An arginine that comes from far along the chain, yet sits beside a run of acidic residues, gives this site its character. It belongs to an actinomycete acyl carrier protein, possibly one domain of a longer protein. Target sequence: MNAIEDRLAHLLTTRFGLTTGDLHRDATFADLEIDSISLVELAVISESEFGVALGEDEFTKDHTLRTAAELLAGKGARV

That arginine is Arg66. Around it lie Asp22, Asp26, Asp31 and Glu33, with Arg25 and His24 among them, so a binder here meets charges of both signs. Our binder is an antibody Fv, numbered sequentially along each chain. Starting design: VH: EVQLQESGAELMKPGASVKISCKATGYTSTNYEMEWIKQRPGHSLEWIGEIDIESGDTYYNEKVKGKVTFTADASSNTAYMQLSSLTSEDSAVYYCARIQNGDFYWGQGTTLTVSS VL: DIELTQSPATLSVTPGDSVSLSCRASQSVGRILHWYQQKSHESPRLLIKYRNRLVSGIPSRFSGSGSGTDFTLSINSVETEDFGVYFCQQYQGEVWTFGGGTKLDIK

Co-folded model of the target and the binder:
């Protein structure tokens, strides 16, 4: 797992009530039972945490930690 | 959709080596890991290990250390598994598998028979 | 390594019966527990991912439950095409582990 994935996983565990034992880099957010409100919140938090412009609907239930991290990296996110 | 195509069945003598291939097609990325799984007749599935096709990084089940070597060709999105010093215990069906974007893909299996 | 123990080893039933298959992990796997069906001479077929998420195309008579160490696959009103071997599998920490399987036979 890369550093952006690790930070996203940390956000999910500290802010959204998931445990590390529930996470896998290629599980979809739907597989993790993350609802639409939480995805909007994750996008808002990620915009601040990574210093990137991120629309509230850019994270979807079909994203994974891997693909969400790729999206952030494509917007210039750094750790 | 992603498909995993494995090489054909092999009939080998004890002591020989064999190389089994698994090609990913139908779109996919080379930055996903390929898993290898062994199944002896009448037995459960045994994970052998994985390879990152792009980097060539490998991780082996300790139980197969020294028996198995993974390689990959990123340009053809193909993973390879070589088994050395074959014995009858290596007779099995060998699967490749991948988790990509939440979906699980399995190859059709390669049957290896090691017989004197 | 995490061990998965399936029970019973064999279960003989009549079509129309409802059944439950057990998978027990030696330590917690959270929700990372998957169920496969395998028929003779075929690749494993994923039925349930992440303890209870039914895979697209799998009949709704299949369901999964449990968490942590104790997991159950349920088949409501078994049909003749359901006979075969069922495996549980976990993938926490990049190491794949499979249970020993439960064979579902016609009584």
């Amino acid at each position: 797992m890369n550093a952006i994935e690790d930070r996203l996983a940390h956000l999910l565990t500290t802010r959204f009530g998931l445990t590390t034992g529930d996470l896998h880099r290629d599980a979809t957010f739907a597989d993790l039972e993350i609802d639409s409100i939480s995805l909007v919140e994750l996008a808002v938090i990620s915009e601040s945490e990574f210093g990137v412009a991120l629309g509230e609907d850019e994270f979807t239930k079909d994203h994974t930690l891997r693909t969400a991290a790729e999206l952030l990296a494509g917007k210039g996110a750094r750790v | 959709e992603v498909q995993l195509q494995e090489s054909g069945a092999e009939l080998m003598k004890p002591g020989a080596s064999v190389k089994i291939s698994c090609k990913a097609t139908g779109y996919t990325s080379t930055n996903y890991e390929m898993e290898w799984i062994k199944q002896r007749p009448g037995h459960s599935l045994e994970w052998i290990g994985e390879i990152d096709i792009e980097s060539g990084d490998t991780y082996y089940n300790e139980k197969v250390k020294g028996k198995v070597t993974f390689t990959a060709d990123a340009s053809s999105n193909t993973a390879y598994m070589q088994l050395s010093s074959l014995t009858s215990e290596d007779s099995a069906v060998y699967y490749c598998a991948r988790i990509q974007n939440g979906d699980f893909y399995w190859g059709q299996g390669t049957t290896l028979t090691v017989s004197s | 390594d995490i061990e998965l123990t399936q029970s019973p080893a064999t279960l003989s039933v009549t079509p129309g019966d409802s059944v439950s298959l057990s998978c027990r992990a030696s330590q917690s796997v959270g929700r990372i527990l998957h169920w496969y069906q395998q028929k003779s001479h075929e690749s494993p077929r994923l039925l349930i991912k992440y303890r209870n998420r039914l895979v697209s195309g799998i009949p709704s008579r299949f369901s999964g439950s449990g968490s942590g160490t104790d997991f159950t696959l349920s088949i409501n009103s078994v049909e003749t095409e359901d006979f075969g071997v069922y495996f549980c599998q976990q993938y926490q920490g990049e190491v794949w582990t499979f249970g020993g399987g439960t064979k579902l036979d016609i009584k």

Structures and outcomes alike are computed: a model builds each interface and its binding is predicted from that, with nothing measured. Each variant is compared with the working design, the best so far.

The first variant carries three light-chain substitutions: R31L, Y50H and N52K. Arg31 forms salt bridges with target Asp22 and Glu33, and its side chain hydrogen-bonds to the backbone of Leu32. Tyr50 packs against Ala27 and Asp31, while Asn52 only comes near Glu33. It would seem that the trio leaves predicted affinity for the target lower, so the working design stands. The model settles on no reliable placement for the new residues. One likely factor is that leucine has no charge to offer the acids, though the three effects cannot be separated.

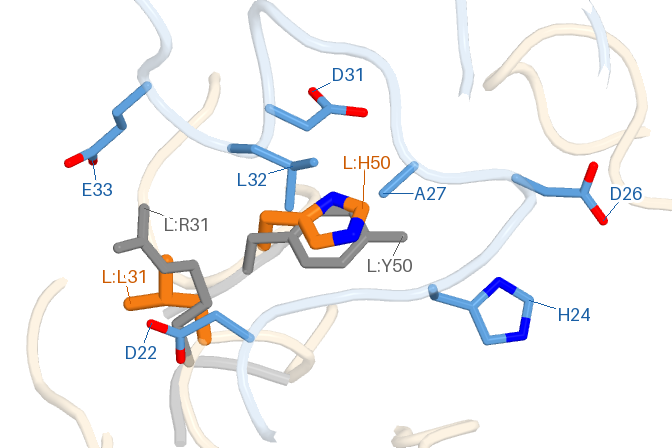
Close-up of light-chain R31L and Y50H, old side chains gray and new ones orange, near target residues in blue, including Asp22, Asp31 and Glu33. Each close-up shows one of several predicted models, with close polar atoms joined by dashes; the text counts only contacts that most of the models share.

Next come heavy-chain Y32S with light-chain G30S and R51N. Heavy-chain Tyr32 lies against target Asp26 and Arg66, light-chain Gly30 skims Gly21 and Asp22, and light-chain Arg51 has a salt bridge with Glu33. Honestly, the triple mutant looks like a large step backward in the predictions, and it is set aside. Its modelled contacts are too uncertain to read. Perhaps serine is too small to replace the tyrosine ring, but the blame may be shared.

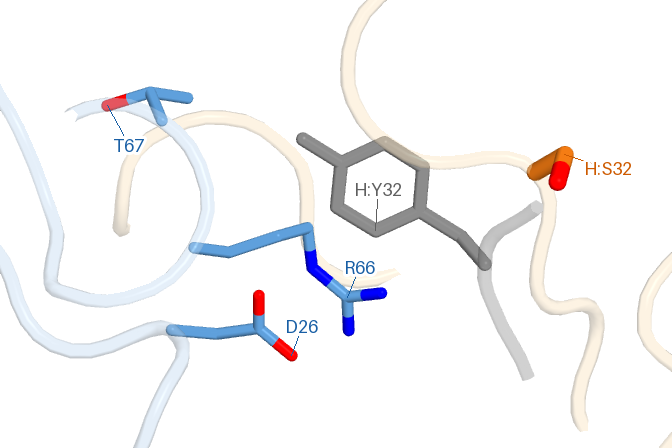
Close-up of heavy-chain Y32S with target residues Asp26, Arg66 and Thr67.

Now take heavy-chain N31S with light-chain R53K and Y91W. Heavy-chain Asn31 just grazes Arg66. Light-chain Arg53 has a salt bridge with Asp31, and its side chain hydrogen-bonds to the backbone of Ala30; light-chain Tyr91 packs on His24. In this variant, recognition of the target is predicted to be poorer than in the working design, which is kept. Ser31 gains a backbone hydrogen bond to Arg66, Trp91 still covers His24, and light-chain Gln92 now packs on Gly21. Lys53, however, pairs with Glu33 instead of Asp31, and that lost partner may be part of the cost.

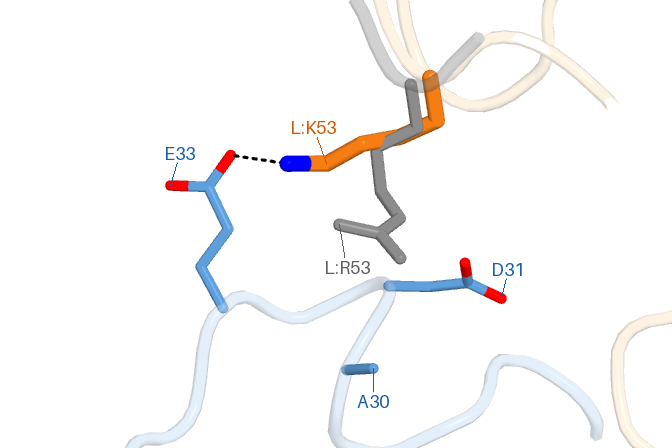
Close-up of light-chain R53K with target residues Ala30, Asp31 and Glu33.

A single substitution follows, light-chain Y50L, which replaces the tyrosine resting on Ala27 and Asp31. It would seem that Y50L leaves predicted affinity far lower, and Tyr50 stays. The model offers no trustworthy view of Leu50. Since nothing else changes, the loss belongs to this position; leucine lacks both the aromatic ring and the hydroxyl, a plausible reason.

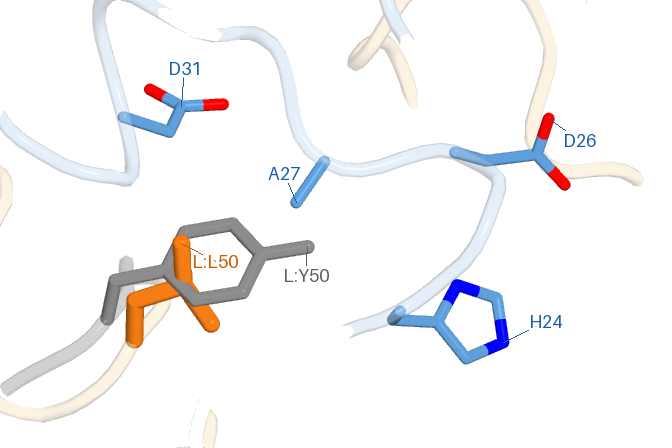
Close-up of light-chain Y50L with target residues His24, Asp26, Ala27 and Asp31.

The same tyrosine changes again in heavy-chain N31D with light-chain V29A and Y50R. Heavy-chain Asn31 is at the edge of Arg66, light-chain Val29 at the edge of Gly21, and Tyr50 has the packing just described. Honestly, this mutant looks far worse than the working design, by prediction, and is dropped. Its new contacts cannot be resolved with confidence. Arginine's positive charge might be expected to suit Asp31, but it apparently does not make up for whatever the trio loses.

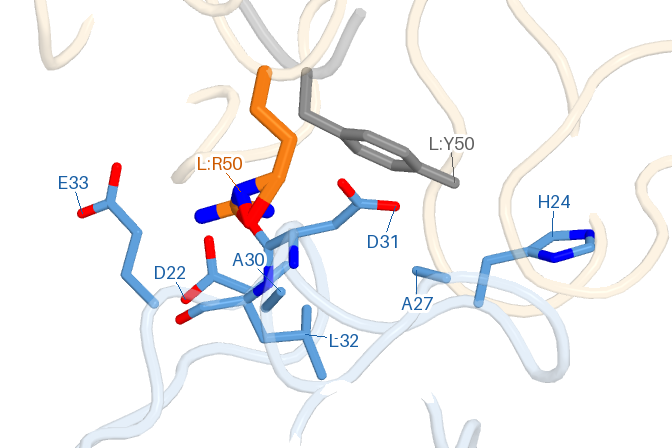
Close-up of light-chain Y50R with target residues including Ala27, Asp31 and Glu33.

Light-chain N52K now stands alone, at a residue that lies close to Glu33 without engaging it firmly. In the N52K variant, recognition of the target is predicted to be about equal to that of the working design, which keeps Asn52. Lys52 does form a salt bridge with Glu33, as opposite charges should. The contacts do not explain why this brings no predicted gain.

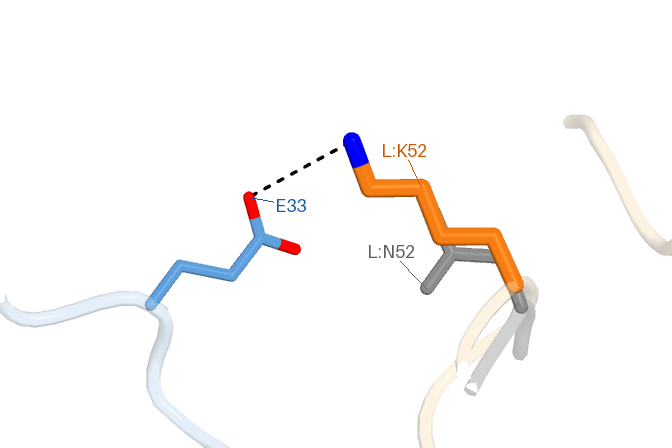
Close-up of light-chain N52K with target residue Glu33.

Consider heavy-chain E33Y and N101D together with light-chain Y91L. Heavy-chain Glu33 forms salt bridges with target Arg25 and Arg66, despite the like charge of Asp26 nearby. Heavy-chain Asn101 sits loosely by Asp26, Thr28, Thr64 and Thr67, and light-chain Tyr91 packs on His24. It would seem that the combination leaves predicted affinity far lower, so none of it is adopted. The modelled interface is not dependable enough to describe. Tyrosine carries no charge to pair with the two arginines, which may matter, but the trio alone cannot prove it.

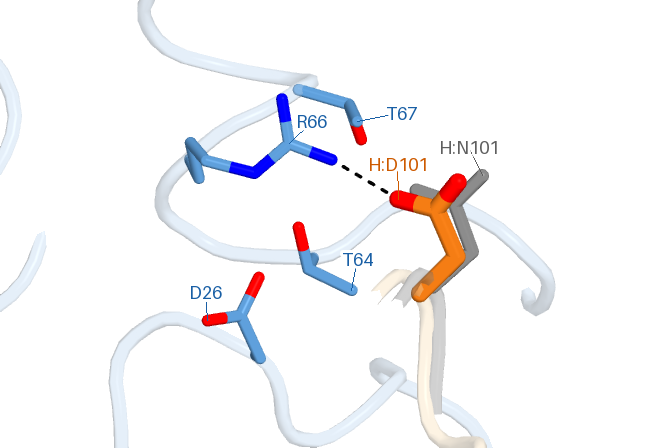
Close-up of heavy-chain N101D with target residues Asp26, Thr64, Arg66 and Thr67.

Light-chain Y91L is then made by itself, again replacing the tyrosine on His24. Honestly, the Y91L mutant looks like an improvement in the predictions, and Leu91 enters the working design. Leu91 still packs on His24, and light-chain Ile32 now reaches Leu23 as well. A smaller side chain may leave its neighbor more room.

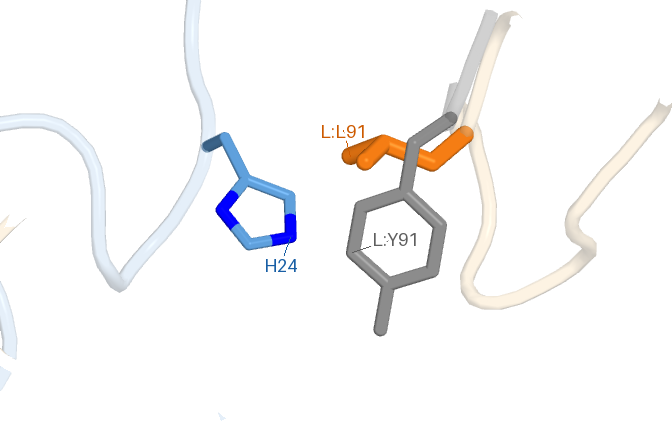
Close-up of light-chain Y91L with target residue His24.

From this new working design come heavy-chain G102E and light-chain Y50R and N52D. Heavy-chain Gly102 shares a backbone-to-backbone hydrogen bond with Asp26; light-chain Tyr50 packs on Ala27 and Asp31, and Asn52 lies near Glu33. In this variant, recognition of the target is predicted to be far poorer than in the working design, which remains unchanged. No firm contacts can be assigned to the new residues. Glutamate beside Asp26 would bring like charges together, one possible contributor among three.

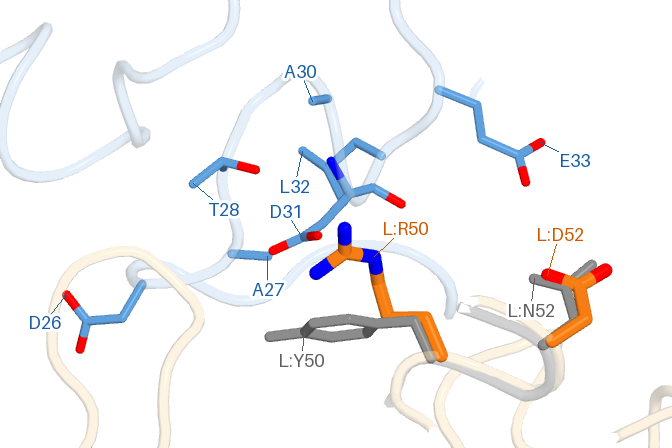
Close-up of light-chain Y50R and N52D, laid onto the earlier design's pose, with target residues including Ala27, Asp31 and Glu33.

Another trio pairs heavy-chain N31D and Q100V with light-chain L91D. Heavy-chain Asn31 now has a backbone hydrogen bond to Arg66, heavy-chain Gln100 has no lasting contact, and light-chain Leu91 packs on His24. It would seem that the trio leaves predicted affinity higher, and all three substitutions are carried forward. Asp31 keeps the backbone bond, and Val100 remains without a contact. Asp91 hydrogen-bonds to His24 through both backbone and side chain, which suits a polar partner. Around it, light-chain Tyr50 and Ile32 now pack on His24, though Ile32 leaves Gly21 and Leu23, and heavy-chain Tyr32 leaves Asp26. The gain belongs to the group.

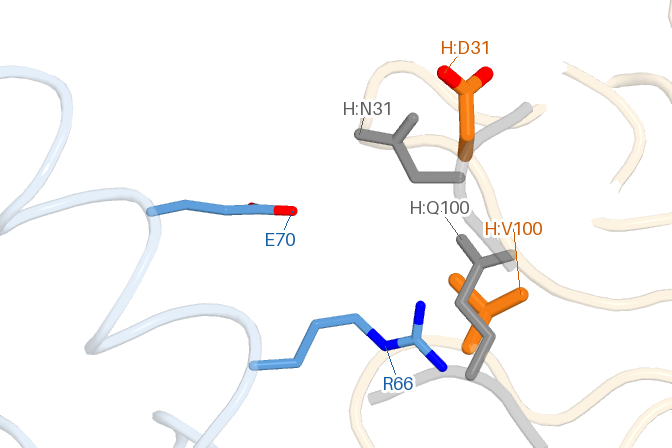
Close-up of heavy-chain N31D and Q100V with target residues Arg66 and Glu70.

On the heavy chain, T30N, E33D and I99H are combined. Thr30 touches nothing steadily, Glu33 holds Arg25 and Arg66 by salt bridges, and Ile99 packs on Asp26. Honestly, this mutant looks like a step backward by prediction, and the working design is retained. Asn30 finds no contact, and His99 packs on His24 and Asp26. Tyr32 regains Asp26, while light-chain Tyr50 lets go of His24. Asp33 loses both salt bridges; its side chain is shorter than glutamate's, which probably contributes.

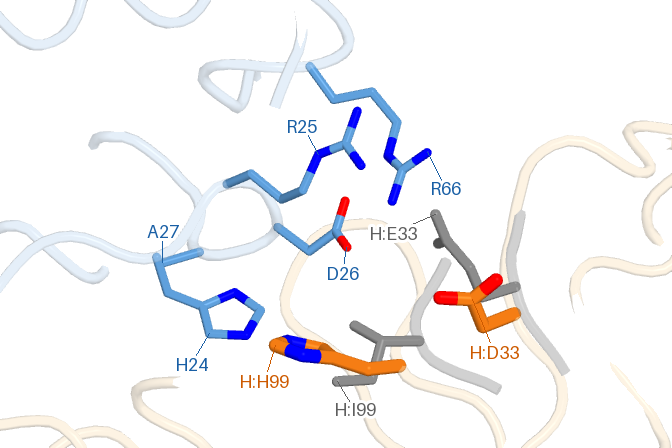
Close-up of heavy-chain I99H and E33D with target residues including His24, Arg25, Asp26 and Arg66.

Three further heavy-chain substitutions are D52N, I53T and N101D. Asp52 and Ile53 have no steady contact, and Asn101 stays at the margin of Asp26, Thr28, Thr64 and Thr67. In this variant, recognition of the target is predicted to be improved over the working design, and all three are adopted. Yet Asn52 and Thr53 still touch nothing steadily, and Asp101 keeps the same loose surroundings. The contacts do not explain the gain.

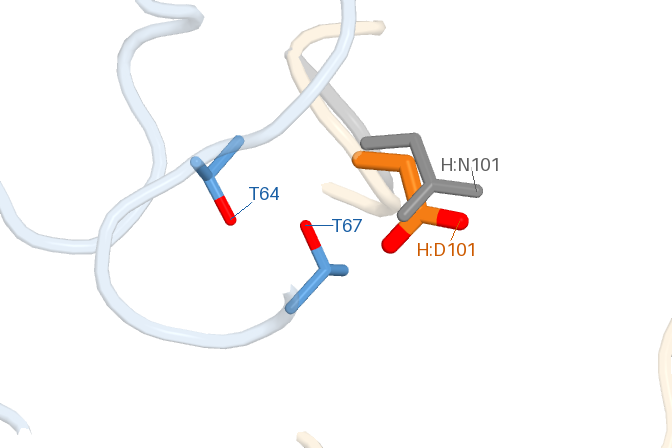
Close-up of heavy-chain N101D with target residues Thr64 and Thr67.

Back on the light chain, R31A, Y50R and D91E come together. Arg31 has a backbone hydrogen bond to Asp22, a salt bridge with Glu33 and a side-chain hydrogen bond to the backbone of Asp31. Tyr50 packs on His24, Ala27 and Asp31, and Asp91 hydrogen-bonds to His24. It would seem that the trio leaves predicted affinity far lower, and it is rejected. The model gives no clear replacement contacts. Alanine cannot supply arginine's charge, a likely but unisolated part of the loss.

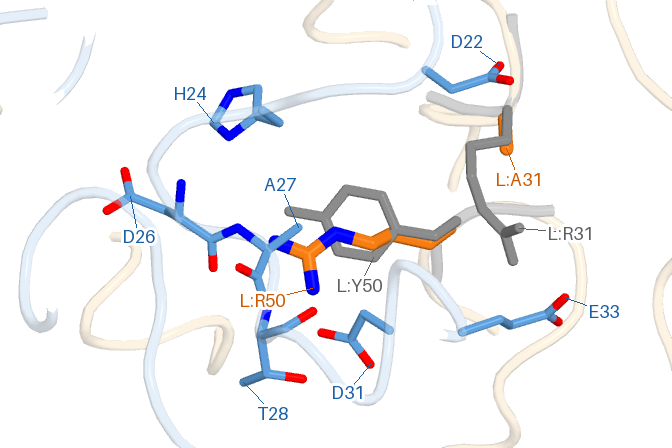
Close-up of light-chain R31A and Y50R, laid onto the earlier design's pose, with target residues including Asp22, Asp31 and Glu33.

Heavy-chain Y32W is a lone substitution at the tyrosine packed on Arg66. Honestly, the Y32W mutant looks far worse in the predictions, and Tyr32 is kept. Trp32 hardly meets Arg66, and heavy-chain Gly102 loses its backbone hydrogen bond with Asp26. Tryptophan's extra bulk may fit poorly here.

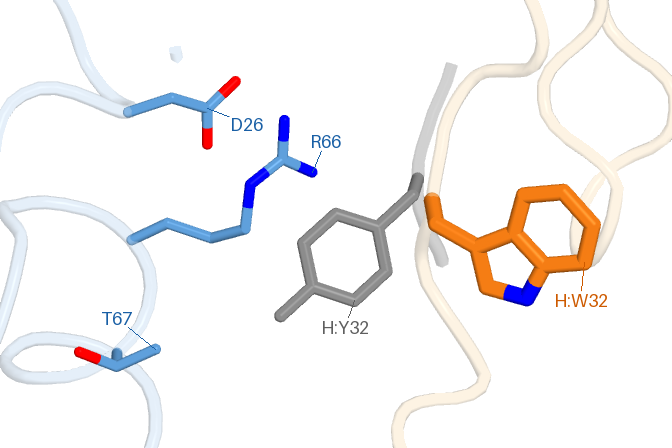
Close-up of heavy-chain Y32W with target residues Asp26, Arg66 and Thr67.

Finally for light-chain position 52, N52D puts an acid where asparagine sits near Glu33. In the N52D variant, recognition of the target is predicted to be about equal to that of the working design, so Asn52 remains. Asp52 lies close to the like charge of Glu33, yet no penalty is predicted, and the contacts do not say why.

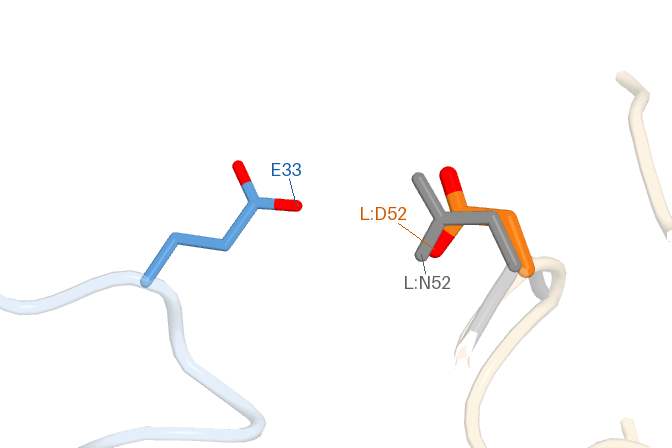
Close-up of light-chain N52D with target residue Glu33.

The best design overall is therefore the one carrying light-chain Y91D and heavy-chain N31D, D52N, I53T, Q100V and N101D, predicted to bind far better than the start. Final design: VH: EVQLQESGAELMKPGASVKISCKATGYTSTDYEMEWIKQRPGHSLEWIGEINTESGDTYYNEKVKGKVTFTADASSNTAYMQLSSLTSEDSAVYYCARIVDGDFYWGQGTTLTVSS VL: DIELTQSPATLSVTPGDSVSLSCRASQSVGRILHWYQQKSHESPRLLIKYRNRLVSGIPSRFSGSGSGTDFTLSINSVETEDFGVYFCQQDQGEVWTFGGGTKLDIK

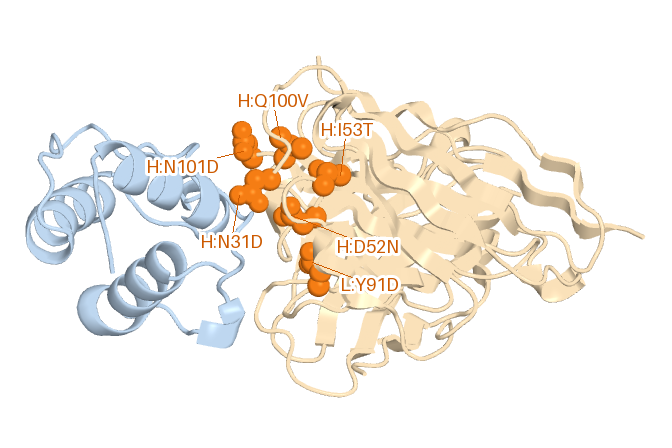
The whole final complex, target pale blue and binder pale orange, with side chains that differ from the start as orange spheres.

What does this target want from a binder? The predictions favor tyrosine at light-chain 50, against His24, Ala27 and Asp31: leucine alone is costly there, and arginine or histidine appear only in losing groups. They favor tyrosine at heavy-chain 32, against Arg66, where tryptophan alone is costly.

Charge should answer charge. Arginine at light-chain 31 and 53 suits the acids Asp22, Asp31 and Glu33, and glutamate at heavy-chain 33 suits Arg25 and Arg66. Replacements at these positions fare worse, but always in company, so the lesson is probable rather than proven. The same caution applies to keeping glycine at heavy-chain 102, beside Asp26.

Opposite His24, at light-chain 91, leucine is predicted to beat tyrosine outright; aspartate does well too, though only as part of a group. Light-chain 52 tolerates either charge, so a new salt bridge is no guarantee of a gain. Avoid, above all, trading away the two tyrosines, and treat the helpful heavy-chain changes at 52, 53 and 101 as a set whose reason is still unknown.